# A nanobody against the helical face of a Bacteroidota cytoplasmic protein

The surface this nanobody covers is mostly helical, with exposed hydrophobic side chains, a few polar and acidic ones, and a short loop at one edge. It belongs to a cytoplasmic protein from Bacteroidota, or possibly one domain of it. All structures and binding outcomes here are computed predictions, not measurements.

Target sequence: MNHEILREIITTPMPYGKYKGTMIADLPLYYLEWFASQGFPKGKLGMLLATTFEIKTNGLQEIIDTLKKL

Starting nanobody: EVQLLESGGGEVQPGGSLRLSCAASGFTESDLFMSWYRQAPGKQREWVSTIIFGVPTLYAESVKGRFTISRDNAKNTLYLQMSSLRAEDTAVYYCAKFHVSYDSNDDSYYTALYWGQGTLVTVKP

Structure prediction before any mutation:
């Protein structure tokens, strides 16, 4: 299930805050950068946010776009 | 400890071919994907290709049809077969591995992007 985490960033809505209801994969980079500066939350939400941050900051948006087509 | 070591770089004429290798040690079953990046002199590092288990391989538009990424799990080695090389392909090529782990018992997780040291590819003018 190595790619299950990638599927989850596309299908999991942000549970609170300014972007509540927005899928984690669709969060704007500046919002993810704010979490990075403060420390990502504990638990699965933090894992999904940190993963999305790394994808977007390393030029890997094509991964997200491809997975959305599947 | 995860280590990535690239090899296979060198000088080549335009139109030539090279095969890059990335030997990985300390692999875990939880790695998310592996990628190739490159950095030409004076430019920012750019993504080249990514391989993910169970997903079609991905390529930057500039290399589609010329480069092929593959992985040999038995040897823990990532490859980049490059053909039809052009002067614009001259760069240091980096192997990268994205790791994620999550422990549901204590809600701890770890994410990291590991980089190799790079291997130089020079395509003569």

Numbering is sequential along each chain and follows no antibody scheme. At the start, CDR3 reaches from target loop P41–G43 along the helix to N58. CDR1 and CDR2 gather around target L6, L60 and I63, while framework Y37 hydrogen-bonds to the backbone of target N58 and framework W47 lies against target L60 and E62. Each trial mutates the best design so far, the reference.

## CDR3 and its neighbouring loops

Trial 1 is L113F, at a CDR3 leucine resting on target N58. The variant is predicted to be a better binder than the starting design, and becomes the reference. The phenylalanine keeps N58 and also reaches target L60, while binder V55 picks up target H3. The larger ring probably covers hydrophobic surface that leucine falls short of.

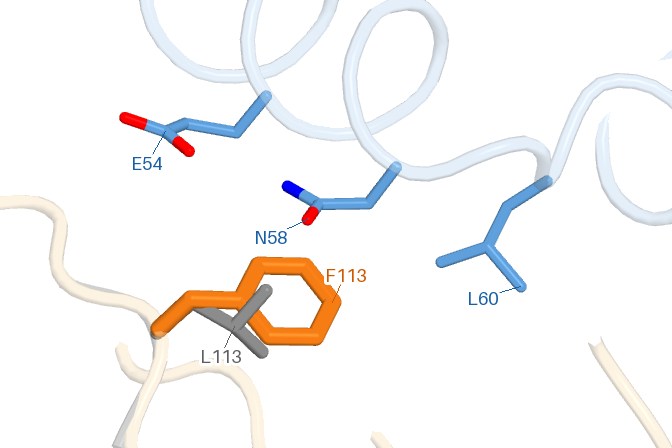
L113F, with the old side chain in gray, the new one in orange, and target E54, N58 and L60 in blue. In every panel, a dashed line is a polar contact in that particular model; some don't hold up in repeat predictions, and the text doesn't count them.

Trial 2 is T50N/D107W/Y109L. Binder T50 touches target I63, D107 makes a backbone-to-backbone hydrogen bond with target G43, and Y109 bonds to the backbone of target P41 while lying against K42, G46 and M47. With these mutations, the binder is predicted to bind far less tightly, and the reference stands. No reliable pose emerges, so disruption of the grip on the target loop is only a guess.

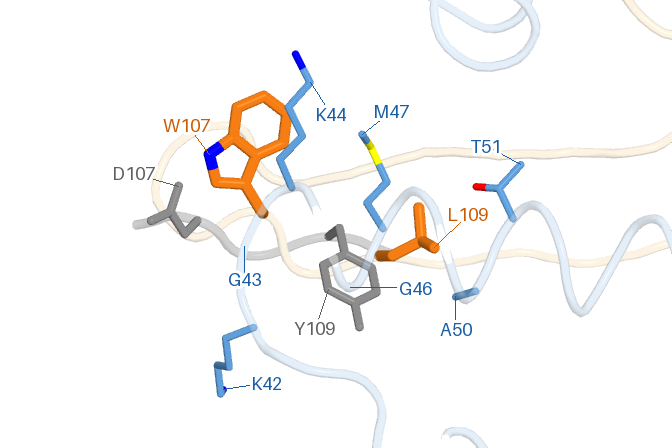
Y109L and D107W, with target residues including K42, G43, G46 and M47.

Trial 3, D31T/T111V, alters marginal contacts: binder D31 grazes target N2, and T111 grazes target A50, T51 and E54. The modelled complex is likely no different in strength from the reference, which is retained. T31 now meets target M1 and N2, and V111 target A50 and E54, but binder L32 gives up target L6. Small gains and losses may cancel.

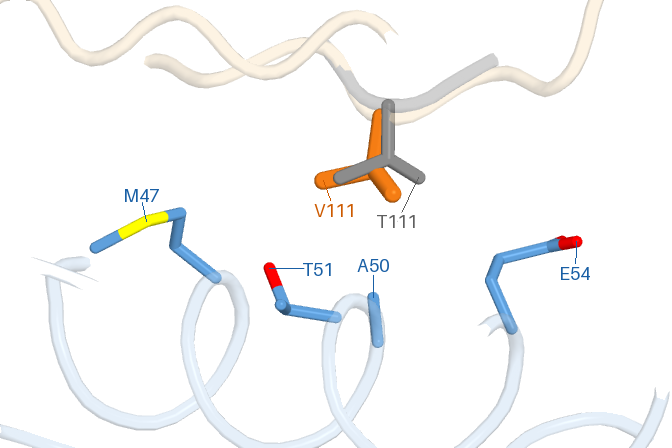
T111V beside target M47, A50, T51 and E54.

## CDR1 and CDR2 at the target's N-terminal helix

Trial 4 is E29F/V55D. Binder E29 only brushes target N2, whereas V55 sits against target H3 and L67. Predicted binding goes down, and neither mutation is kept. Neither new residue holds a steady contact. Placing a carboxylate where valine covered a leucine is the likelier cost, though the mutations are not separated.

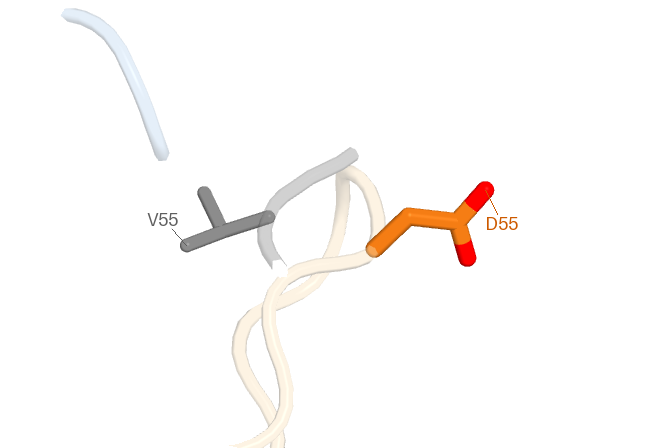
V55D, with the old binder laid onto the new pose and no target residue near enough to draw.

Trial 5 is L32F/F33Y/I52V. Binder L32 contacts target L6, F33 target I55, L60 and I63, and I52 target L6 and I63. The variant is a worse predicted binder than the reference and is dropped. F32 spreads over target I5, L6, T51 and I55, but Y33 loses I55, and V52 hardly reaches its former partners. Broader packing in CDR1 may not make up for loosening under CDR2.

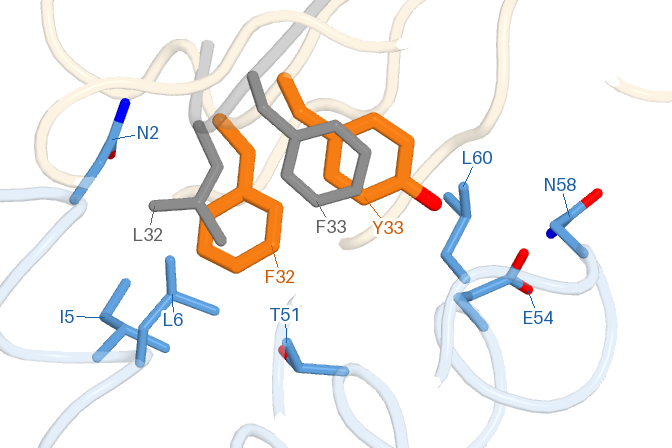
L32F and F33Y among target residues including I5, L6, T51 and L60.

## CDR3 at the target loop, CDR1 at L60

Trial 6 is D31T/F33L/Y102F. Binder D31 skims target N2, F33 lies on target I55, L60 and I63, and Y102 on target G43, K44 and M47. In the model, the binder appears to bind more tightly, and all three mutations enter the reference. T31 has no steady contact, L33 keeps only L60, and F102 keeps the tyrosine's partners. The contacts do not explain the gain, and no single mutation can claim it.

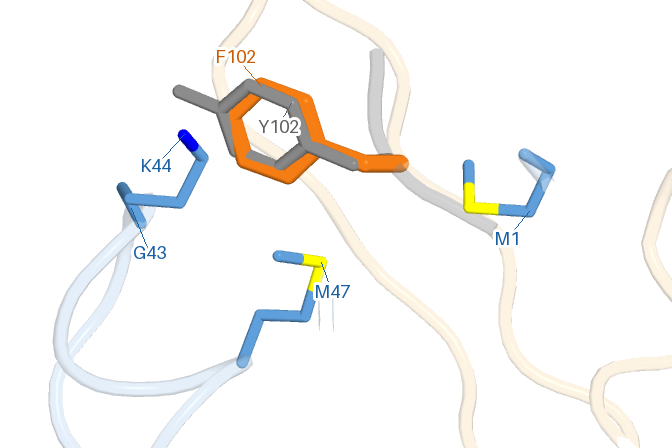
Y102F with target M1, G43, K44 and M47.

Trial 7 is F98L/F102Y/D107G. Binder F98 rests on target T51 and E54, F102 on target G43, K44 and M47, and D107 pairs its backbone with that of target G43. The predicted complex is likely looser, so the reference holds. L98 touches target E54 and I55, but Y102 and G107 disengage, and binder Y109 loses its bond to target P41. Glycine may leave this stretch of CDR3 too flexible to stay seated.

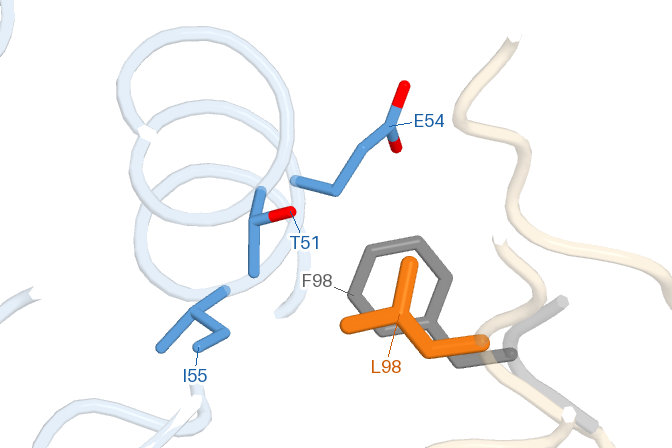
F98L next to target T51, E54 and I55.

Trial 8 is L33F/Y109F. Binder L33 touches target L60, and Y109 bonds to the target P41 backbone and contacts K42, G46 and M47. Computed binding goes down, and the pair is discarded. F33 adds target L6 and I63, while F109 lies on target F40, G46, M47 and A50 without the hydrogen bond. The missing hydroxyl is a plausible cause, although restoring F33 may also cost something.

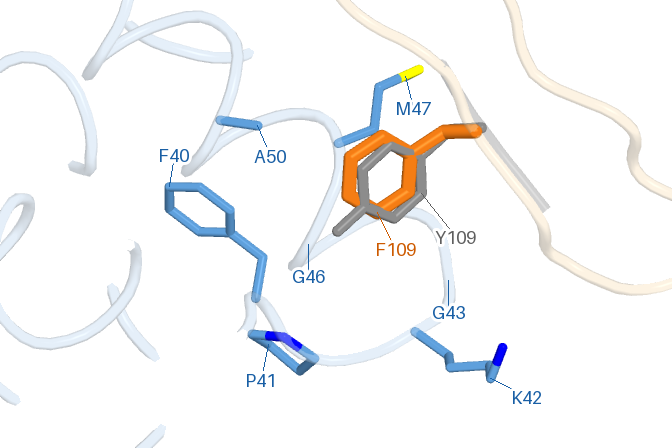
Y109F with target residues including F40, P41, G46 and M47.

## The hydrophobic patch around I63 and its rim

Trial 9 is I52F/D106W/F113K. Binder I52 touches target L6 and I63, D106 has no steady partner, and F113 covers target N58 and L60. The variant is predicted to be a far worse binder than the reference and is set aside. F52 adds target L60, W106 bonds to the target K44 backbone, and K113 forms a salt bridge with target E54. However, the pose shifts: binder L33 leaves L60, and binder Y37 trades its bond to the N58 backbone for one to the side chain. The new interactions seem to come at the expense of the original seating.

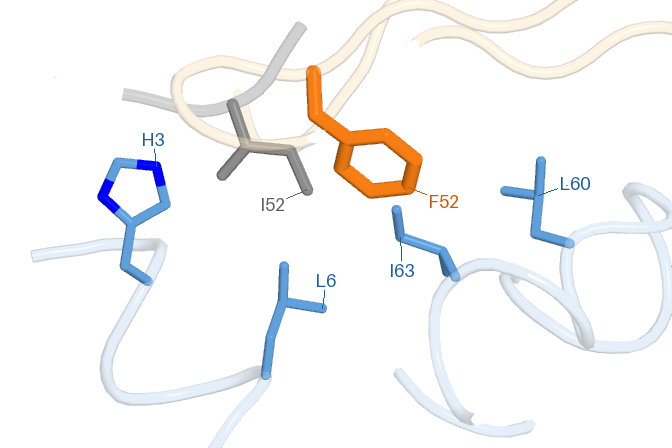
I52F amid target H3, L6, L60 and I63.

Trial 10 is S30N, at a CDR1 serine that just reaches target M1. The binder is expected to bind about as tightly, and the reference is unchanged. N30 gains a backbone hydrogen bond with target N2. At the rim, such a bond probably does little more than replace one to water.

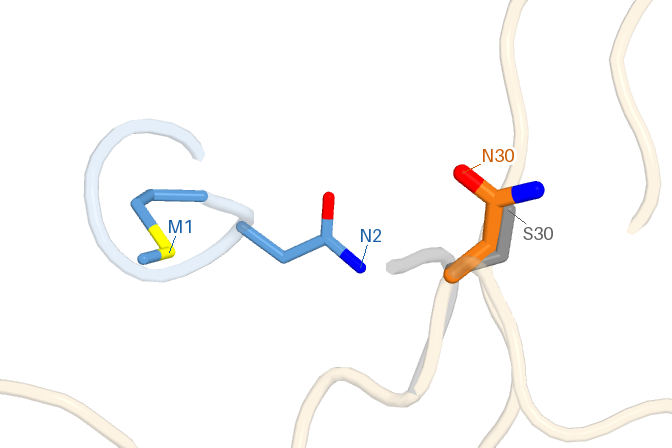
S30N near target M1 and N2.

Trial 11 is T50Y/V55H in CDR2, where T50 contacts target I63 and V55 target H3 and L67. The modelled complex is likely far looser, and neither mutation survives. Both positions keep their partners, and H55 adds a bond to the H3 backbone, but binder I52 and L58 both lose target I63. The bulkier side chains may prop CDR2 away from that isoleucine.

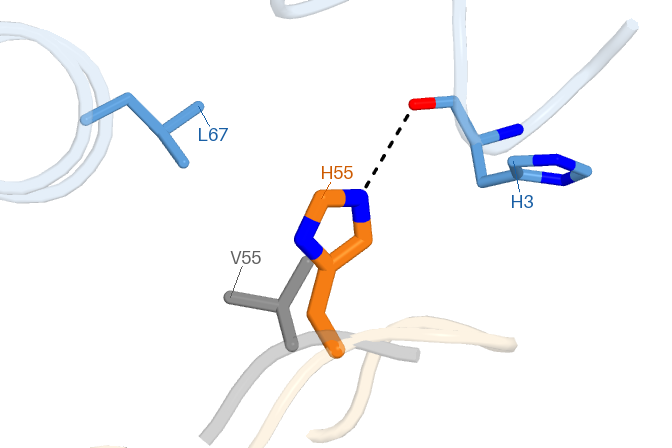
V55H beside target H3 and L67.

## The base of CDR3 and the end of CDR2

Trial 12 is F98S, replacing the ring that lies on target T51 and E54. Predicted binding goes down sharply, so F98 stays. The variant cannot be placed on the target with confidence. Because the mutation stands alone, the loss belongs to this position, which probably needs hydrophobic bulk to cover the target helix or support CDR3.

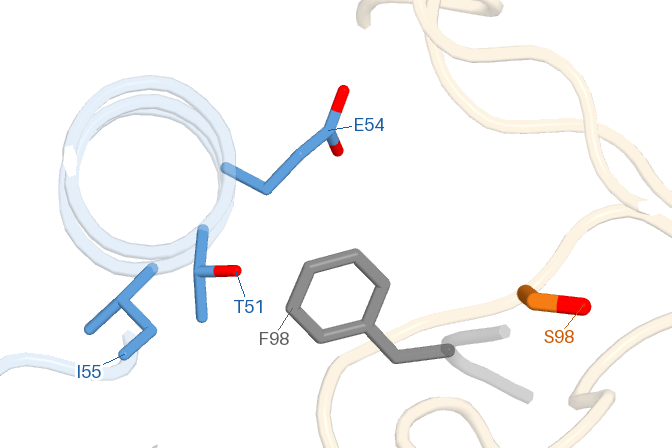
F98S with target T51, E54 and I55.

Trial 13 is L58R, at a CDR2 leucine touching target I63 and T66. The variant is predicted to be about as good a binder as the reference and is not adopted. Arginine keeps both partners, adding a salt bridge to target E62 and a hydrogen bond to T66. Its aliphatic stem presumably stands in for leucine, while the polar gains may only repay the cost of shedding water.

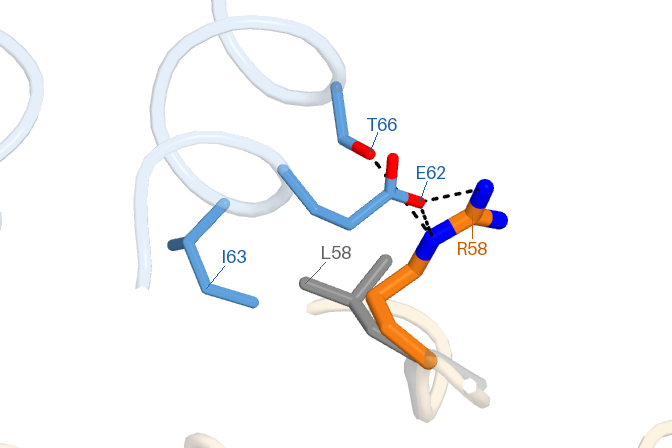
L58R alongside target E62, I63 and T66.

Trial 14 is Y59G/S101T. Binder Y59 only grazes target E62, and S101 has no stable contact. The binder is predicted to bind far less tightly, leaving the reference in place. G59 still grazes E62 and T101 brushes target M47, but binder I52 and L58 lose target I63, and binder L33 loses target L60. Y59 may brace the CDR2 strand, a job for which glycine is poorly suited.

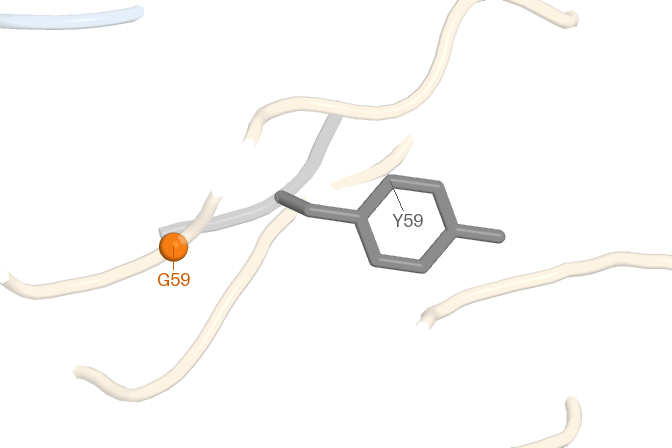
Y59G, with no target residue close enough to be drawn.

Trial 15 is Y59N/Y109L/F113V. Binder Y59 skims target E62, Y109 bonds to target P41 and lies against K42, G46 and M47, and F113 covers target N58 and L60. The computed complex is likely far looser, and the reference remains. There is no dependable pose to inspect. Three aromatic rings go at once, though Y109L is shared with trial 2, which also lacks a settled pose.

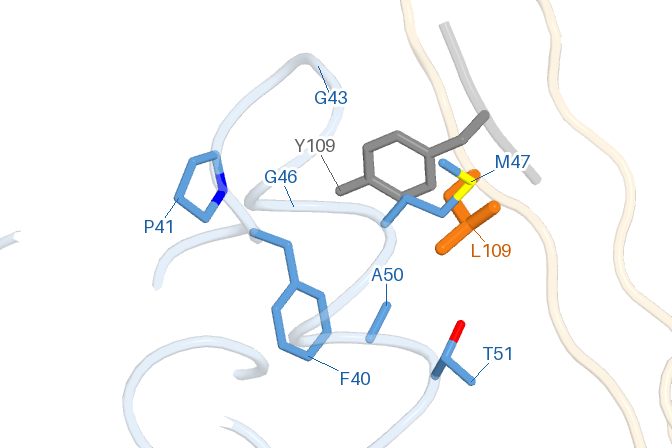
Y109L with target residues including F40, P41, G46 and M47.

Trial 16 is F98L/T111V. Binder F98 sits on target T51 and E54, and T111 on target A50. Predicted binding goes up, and both mutations are kept. L98 retains E54, V111 retains A50, and binder Y109 gains target G43. Leucine seems to supply the bulk that serine lacks, and valine may suit the alanine better than threonine does, but neither is tested alone. The result suggests that the loss in trial 7 owes more to F102Y/D107G than to F98L.

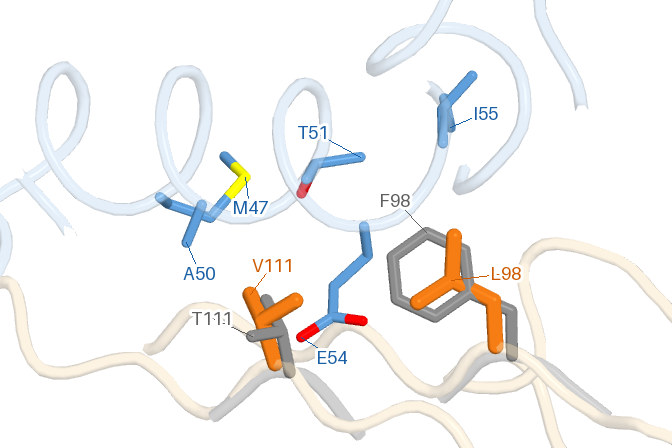
F98L and T111V along target M47, A50, T51, E54 and I55.

## The whole interface

The best design is that of trial 16, carrying D31T/F33L/F98L/Y102F/T111V/L113F. It is predicted to bind far better than the starting nanobody.

Final sequence: EVQLLESGGGEVQPGGSLRLSCAASGFTESTLLMSWYRQAPGKQREWVSTIIFGVPTLYAESVKGRFTISRDNAKNTLYLQMSSLRAEDTAVYYCAKLHVSFDSNDDSYYVAFYWGQGTLVTVKP

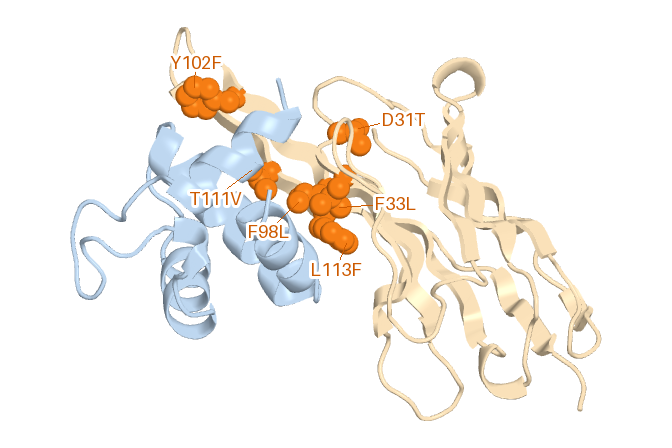
The final complex, with the target in pale blue, the binder in pale orange, and side chains that differ from the start as orange spheres.

The predictions favor hydrophobic coverage of the target's helices, pinned by hydrogen bonds to its backbone. Those bonds run from binder Y109 to target P41, from binder D107 to target G43, and from binder Y37 to target N58. In CDR3, the clearest preferences are phenylalanine at 113, over target N58 and L60, and a substantial hydrophobic residue at 98, where leucine serves and serine does not. F102 and V111 belong to favored combinations.

Around target L6, L60, I63 and L67, the predictions favor modest, mostly aliphatic side chains: binder L32, L33, T50, I52 and V55, beside framework W47. Binder position 58 accepts leucine or arginine, and rim positions 30 and 31 tolerate the small polar swaps tried.

They disfavor combinations that put bulky rings at binder positions 50, 52 or 55, charge at 55 or 113, or glycine at 59 or 107, or that replace Y109, although none of these mutations is isolated. Extra hydrogen bonds and salt bridges bring no predicted gain here by themselves, and keeping the binder seated on target I63 and the P41–G43 loop appears to matter more.